# Tuning a nanobody against an F5/8 type C domain

The starting design is a nanobody of 113 residues, set against a loop-rich surface of an F5/8 type C domain-containing protein from Digenea. All structures and binding effects described here are predicted by computation, and none is measured.

Target sequence: MVLEIDRTTVSSVLNRDIKQFGKAHLFDGNPETCWSSDSGSPQWIHISLKSPECINAIRIQFQGGFSGLDTTLEAWNDNEFVGRGKDAKATVELFPKDTNVLQTLPVSLSEPFLHYRIVFHSTTDFYGRVIVYQLSLQQS

Starting nanobody: DVQLQASGGGSVQAGGSLRLSCVASQNLSDFGFMGWYRQVPGSQRERVALIYDDRSKVAGSVEGRFTISRDNAKNSIYLQMNNLKPEDSAVYYCRAKARRSYWGQGTQVTVSS

Predicted structure:
């Protein structure tokens, strides 16, 4: 079941080439297109939902060699994120494998959230880049 | 509590070799990844080698010269450093990551011209 996404933002896009490497490719169902970050750390993907939903897993497909390493999921409900002085309500560790295969990362959260942000504090690429072909949040 | 003991540093002439060791107090299978980092005074630590799953990588600046390996029976990872250069001089730290990070205390590598 696909959650209803309101907005997606990303930390960076390789060479600012939104058409070729932009965030739209995370959800387009095309296994040949991807979001590709620029170099540097951290890199992140922020998904805002149309309504709070509880998730129990993240499904993600990386490019091998450009996978998350030190990786967390942040979650919160505050719609006025900037200027409210609130950080993520919940933070959980994710343990991705460096593989080209679509993988399921379990998430242990007990309540619904409006906002989810996957933060790649480091990646298997030494320049901090991350490449994602597919991403979905799995509803509880 | 996890303890990491780093050793093997020392002084060496340019072109020389050193092998660093890092012994963990528990099985290496308990960690998601391990690695070697180095730090020059006044700079941030930089990652020079990473070992995870059944793979390893090194930074581009040491490719072909440094190799990371592990020996699960000895709860140890190693950094073989060949063809050392003065710019490799730093304190080298091992790291093991599970739910949190654990760091060794560091071992000094000094490469003279």
């Amino acid at each position: 079941m696909v959650l209803e996404i309101d907005r997606t933002t990303v930390s960076s896009v390789l060479n600012r080439d939104i058409k070729q490497f932009g965030k739209a490719h995370l959800f387009d169902g095309n296994p040949e297109t991807c979001w590709s970050s620029d170099s540097g750390s951290p890199q992140w993907i922020h998904i805002s939902l149309k309504s709070p939903e509880c998730i129990n897993a993240i499904r993600i497909q990386f490019q091998g060699g450009f996978s998350g390493l030190d990786t967390t999921l942040e979650a919160w409900n505050d719609n006025e994120f900037v200027g409210r002085g609130k950080d993520a309500k919940a933070t959980v560790e994710l343990f991705p494998k460096d593989t080209n295969v679509l993988q399921t990362l379990p998430v242990s959260l007990s309540e619904p959230f409006l906002h989810y942000r996957i933060v790649f504090h480091s990646t298997t690429d030494f320049y901090g880049r991350v490449i994602v072909y597919q991403l979905s949040l799995q509803q509880s | 509590d996890v303890q990491l003991q780093a050793s093997g540093g020392g002084s060496v002439q340019a072109g020389g070799s050193l092998r660093l060791s890092c012994v963990a107090s528990q099985n290496l299978s308990d960690f998601g990844f391990m690695g070697w980092y180095r730090q020059v005074p006044g700079s941030q630590r930089e990652r020079v080698a990473l070992i995870y799953d059944d793979r390893s990588k090194v930074a581009g600046s040491v490719e072909g010269r440094f190799t990371i390996s592990r020996d699960n029976a000895k709860n140890s990872i190693y950094l073989q450093m060949n063809n050392l250069k003065p710019e490799d001089s730093a304190v080298y730290y091992c790291r093991a990551k599970a739910r949190r990070s654990y760091w060794g205390q560091g071992t000094q590598v000094t490469v003279s011209s």

Residues are numbered sequentially along each chain, without an antibody numbering scheme. The binder's CDR2 makes many of the contacts: Y52 and R55 engage target D98, D53 pairs with target K97, and L50, K57 and A59 rest against target F126. Framework R47 also touches F126 and hydrogen-bonds to the nearby backbone. F33 in CDR1 lies on target L69 and D70, while R95 and K97 in CDR3 form salt bridges with target D70 and E93, respectively.

Each variant is built on, and compared with, the best design so far, called the working design. All changes are in the binder.

Variant 1. Y52V is likely a poorer binder than the working design. The CDR2 tyrosine lies against target D98 and T124 and hydrogen-bonds to D98. With valine, the binder cannot be placed reliably. A short, branched side chain probably lacks the reach to fill this space, and it offers no polar group. Y52 stays.

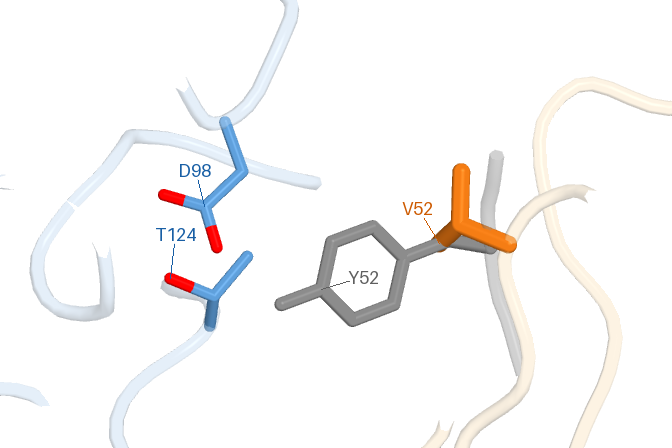
Y52V beside target D98 and T124, overlaid on the earlier pose, with the old side chain gray, the new one orange and target residues blue. These views use one predicted model apiece and draw its polar contacts as dashes; only those that persist from model to model count as bonds in the text.

Variant 2. Adding K57Y/R95N should make binding much weaker. K57 in CDR2 hydrogen-bonds to the backbone of target G65 and T124 and leans on F126, while R95 pairs with target D70. The variant gives up two positive charges facing an acidic surface and has no dependable pose. Either change could be responsible, and both are dropped.

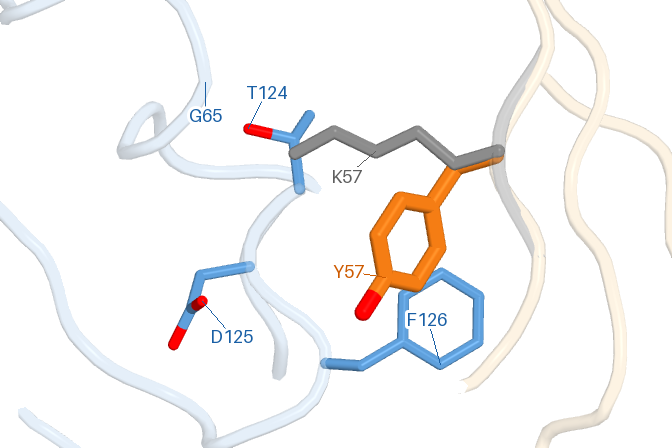
K57Y overlaid on the earlier pose, near target G65, T124, D125 and F126.

Variant 3. Modeling suggests that, upon R55K/K97Y, the binder loses much of its affinity. The original residues form salt bridges with target D98 and E93, and the new complex is too uncertain to read. Lysine preserves the charge at 55 whereas tyrosine removes it at 97, making K97Y the likelier cause. The working design is unchanged.

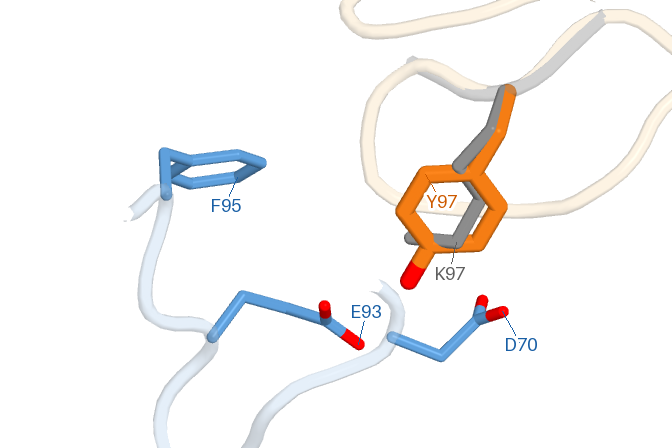
K97Y overlaid on the earlier pose, near target D70, E93 and F95.

Variant 4. F33L is likely a far poorer binder. The CDR1 phenylalanine covers target L69 and D70, and with leucine no clear binding arrangement emerges. Both side chains are hydrophobic, so the difference presumably lies in the size and flat face of the ring. F33 remains.

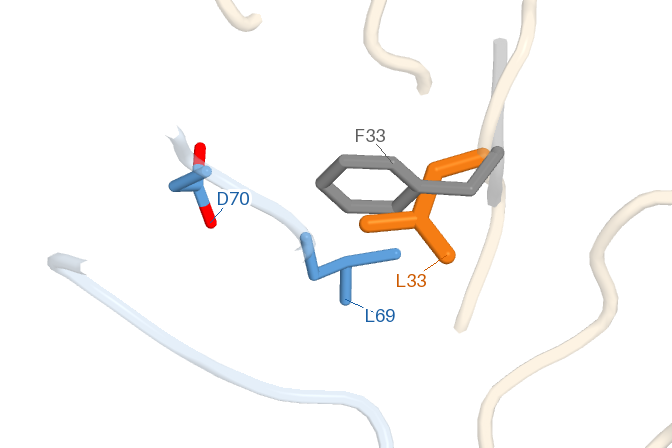
F33L overlaid on the earlier pose, beside target L69 and D70.

Variant 5. Adding R55K/R99K should make binding tighter. K55 reproduces both of the arginine's interactions with target D98, a salt bridge and a backbone hydrogen bond. In CDR3, R99 only grazes target E93, and K99 grazes E93 and F95. Such similar contacts do not explain the gain or show which change supplies it. They do show that lysine can serve at 55, which adds to the suspicion on K97Y in variant 3. Both changes enter the working design.

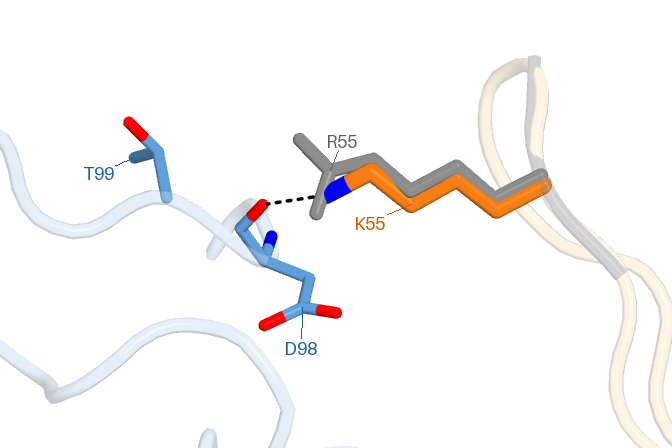
R55K beside target D98 and T99.

Variant 6. Upon L50Y/V58N, the modeled binder loses a great deal of affinity, and its position on the target becomes uncertain. In CDR2, L50 sits against target L69 and F126, while V58 just brushes F126. A larger tyrosine may crowd this hydrophobic contact, although the polar asparagine could also contribute. Neither change is kept.

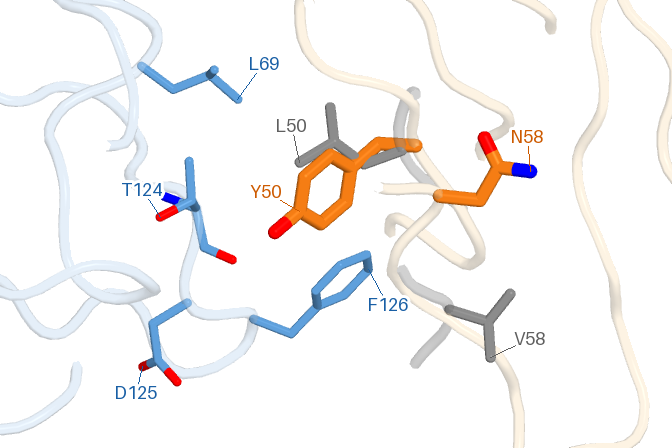
L50Y/V58N overlaid on the earlier pose, near target L69, T124, D125 and F126.

Variant 7. Y52V/K99R is likely a much poorer binder, and no trustworthy pose is found. It removes the ring lying on target D98 and T124 and restores arginine at the edge of the interface, near target E93 and F95. Y52V was unfavorable alone and probably accounts for part of the loss. The working design stands.

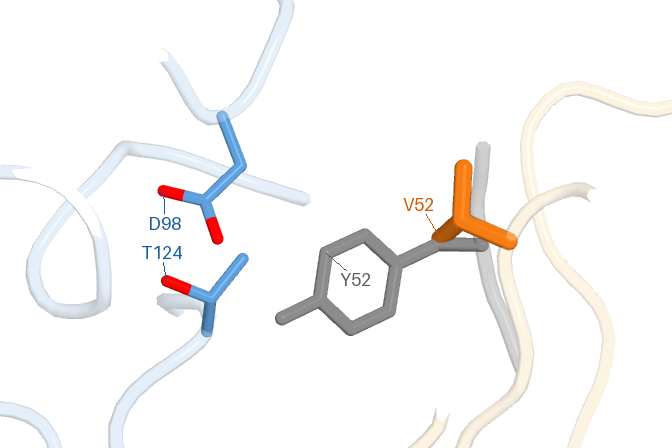
Y52V overlaid on the earlier pose, next to target D98 and T124.

Variant 8. Adding K97V/K99A should weaken binding sharply. CDR3 gives up its salt bridge from K97 to target E93, along with the light touch of K99, and the model no longer settles on a placement. As in variant 3, a large loss accompanies removal of the charge at 97, though again alongside another change. Both lysines stay.

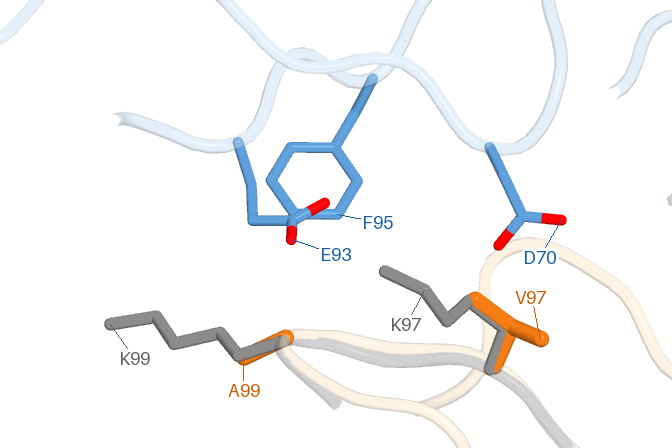
K97V/K99A overlaid on the earlier pose, near target D70, E93 and F95.

Variant 9. Modeling suggests that, upon F33Y, the binder loses affinity. Tyrosine keeps the ring against target L69 and D70 and adds a hydrogen bond to D70, so the contacts alone do not account for the result. One possibility is that the new bond fails to repay the cost of drawing the hydroxyl and carboxylate away from water. F33 is retained.

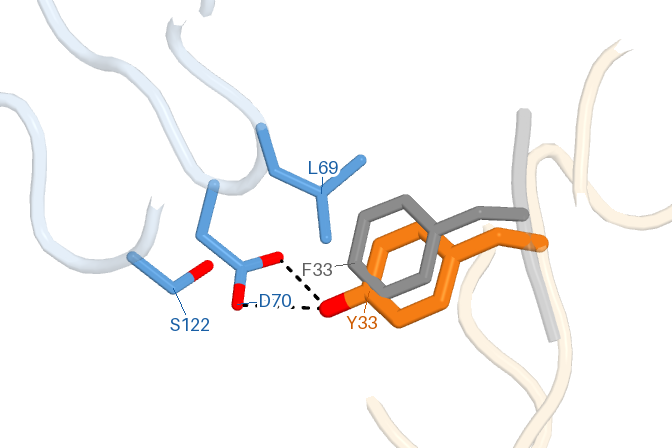
F33Y with target L69, D70 and S122.

Variant 10. K55G is likely a far poorer binder. Glycine removes the side chain that pairs with target D98, and the binding geometry is left unresolved. The missing charge is a plausible cause, perhaps compounded by a more flexible CDR2. The change is discarded.

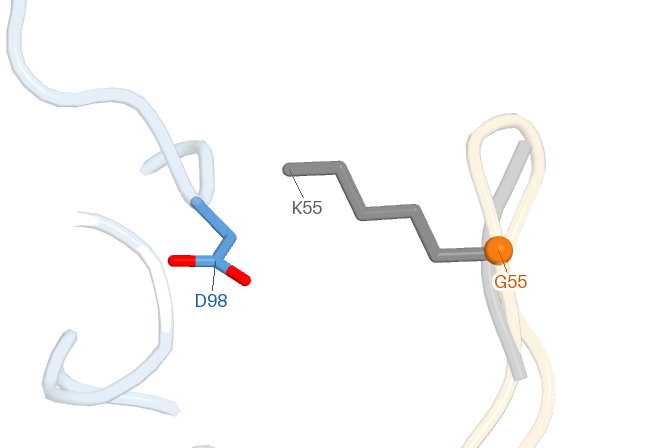
K55G overlaid on the earlier pose, opposite target D98.

Variant 11. Adding K55Q should make binding weaker. Glutamine is long and polar but neutral, and it makes only glancing contact with target D98, without the salt bridge or backbone hydrogen bond. The comparison of arginine, lysine, glutamine and glycine suggests that this position needs a positive charge as well as length. K55 stays.

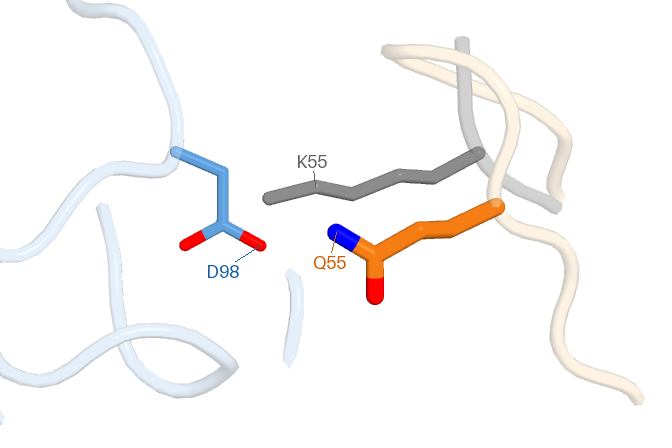
K55Q opposite target D98.

Variant 12. Upon G32Y, the binder is predicted to gain a great deal of affinity. The CDR1 glycine has no steady contact with the target, whereas tyrosine settles against target F95. Covering this aromatic residue with a second ring probably buries hydrophobic surface that had gone unused. Because the change is made alone, the gain can be assigned to it, and Y32 joins the working design.

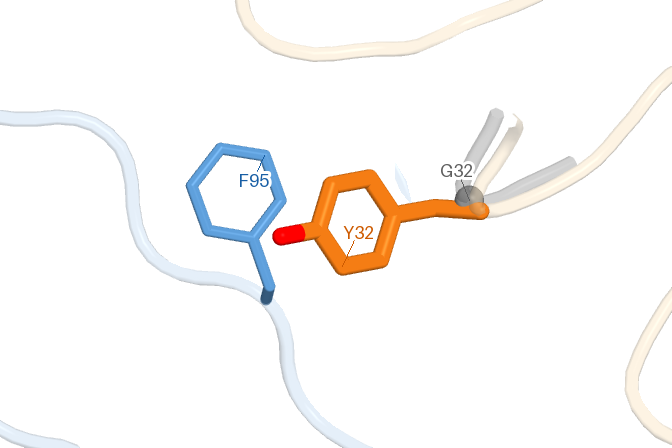
G32Y beside target F95.

Variant 13. Y32R/Y52V is likely a much poorer binder. It removes two rings, one from target F95 and one from target D98 and T124, and yields no convincing complex. Arginine may be an awkward partner for the hydrophobic F95, but Y52V is already unfavorable, so the effect of Y32R is unclear. Both tyrosines remain.

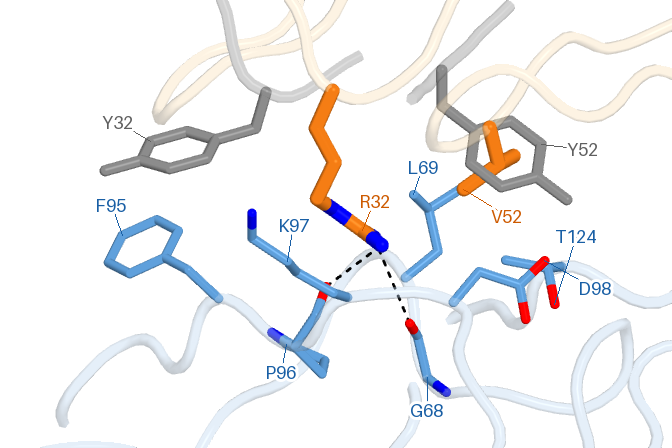
Y32R/Y52V with target G68, L69, F95, P96, K97, D98 and T124.

Variant 14. Adding S29D/F33Y should make binding about the same. Neither serine nor aspartate at CDR1 position 29 holds a contact with the target. F33 now rests only on target L69, and Y33 adds packing and a hydrogen bond with D70. Its neighbor Y32 also gains contact with target L69 and a hydrogen bond to the P96 backbone. As in variant 9, extra contacts bring no predicted benefit, and the working design is unchanged.

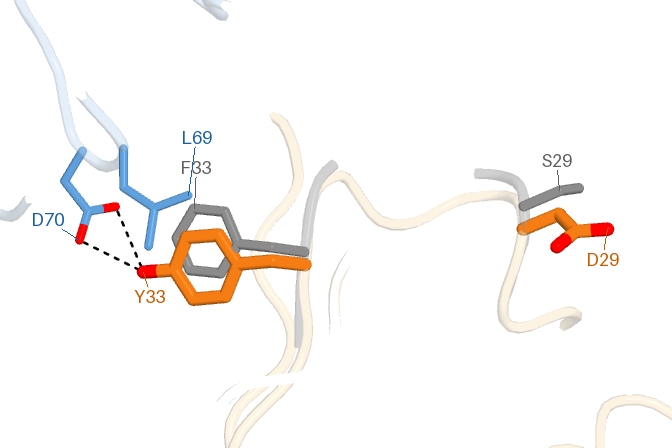
S29D/F33Y, with target L69 and D70.

Variant 15. Modeling suggests that, upon Y52H/S56M, the binder gains affinity. Histidine exchanges the tyrosine's contacts with target D98 and T124 for packing on L69 and a hydrogen bond to the P96 backbone. CDR2 position 56 makes no steady target contact before or after.

The surrounding contacts also rearrange. Binder Y32 now lies on target L69 and P96 as well as F95, and hydrogen-bonds to the P96 backbone. Meanwhile L50 leaves target F126, and K57 loses its bonds to the G65 and T124 backbone. A smaller ring at 52 may allow a closer fit around L69 and P96, although a contribution from M56 cannot be excluded. Both changes are carried forward.

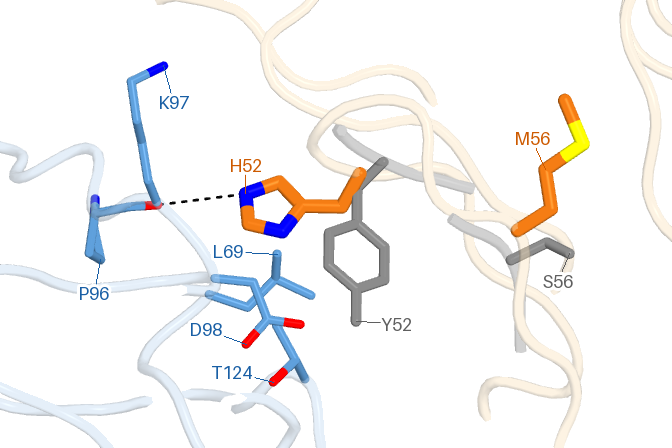
Y52H/S56M, with target L69, P96, K97, D98 and T124.

Variant 16. Y32S/M56P is likely a poorer binder. Serine scarcely reaches target F95 and loses the tyrosine's contacts with L69 and P96, which suggests that a hydroxyl without the ring is insufficient. Proline at 56, like methionine, stays clear of the target but could alter the shape of CDR2. Neither change is adopted.

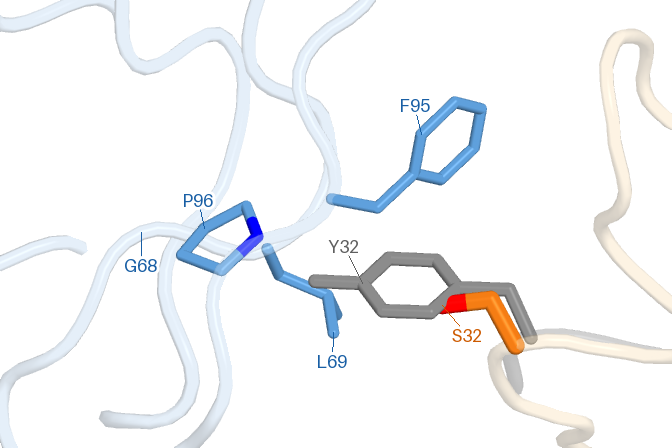
Y32S near target G68, L69, F95 and P96.

Variant 17. Adding Y32A/R95Y should make binding far weaker. Alanine still touches target F95 but loses L69 and P96. At binder position 95, tyrosine replaces the salt bridge to target D70 with a faint contact, and the whole binder shifts. Two separate anchors are probably weakened at once, so their shares of the loss are unknown. Y32 and R95 stay.

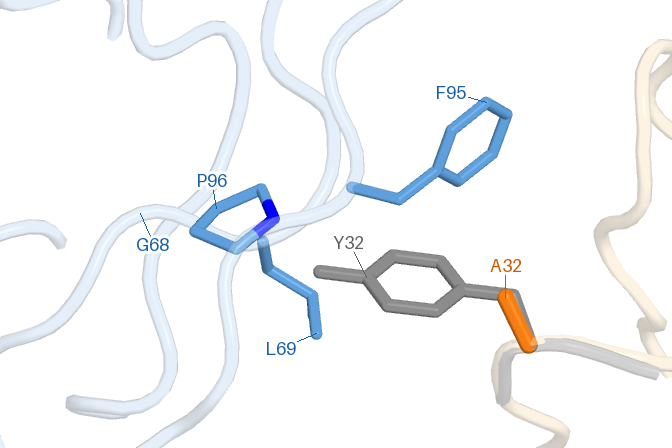
Y32A near target G68, L69, F95 and P96.

The best design overall is variant 15, which carries G32Y/Y52H/R55K/S56M/R99K. It is predicted to bind far better than the starting design, and its interface is modeled with confidence.

Final nanobody: DVQLQASGGGSVQAGGSLRLSCVASQNLSDFYFMGWYRQVPGSQRERVALIHDDKMKVAGSVEGRFTISRDNAKNSIYLQMNNLKPEDSAVYYCRAKAKRSYWGQGTQVTVSS

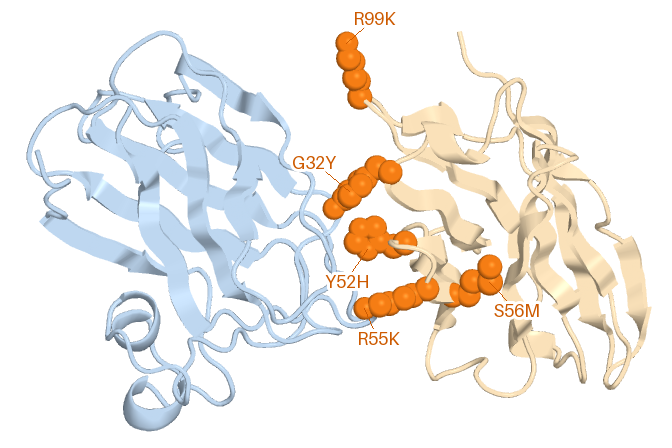
The final complex, with the target pale blue, the binder pale orange and side chains that differ from the start shown as orange spheres.

For this target, the predictions favor rings over the hydrophobic patch formed by L69, F95 and P96. Tyrosine at binder position 32 gives the clearest gain. Position 33 favors phenylalanine, with leucine much poorer and tyrosine at best neutral. Position 52 appears to suit a ring with a polar group, such as histidine, better than valine. L50 completes the packing on target L69.

Around that patch, the predictions favor positive side chains facing the target's acids: K55 at D98, R95 at D70 and K97 at E93. The evidence is strongest for position 55, since the other two were changed only in pairs. In the final model, binder K57 also pairs with target D98, D53 contacts target K97 and the D98 backbone, and R47, K57 and A59 cover target F126, although their individual contributions are untested. The changes to avoid, on these predictions, are neutralizing the paired charges, replacing the rings with small side chains, and probably adding bulk at position 50.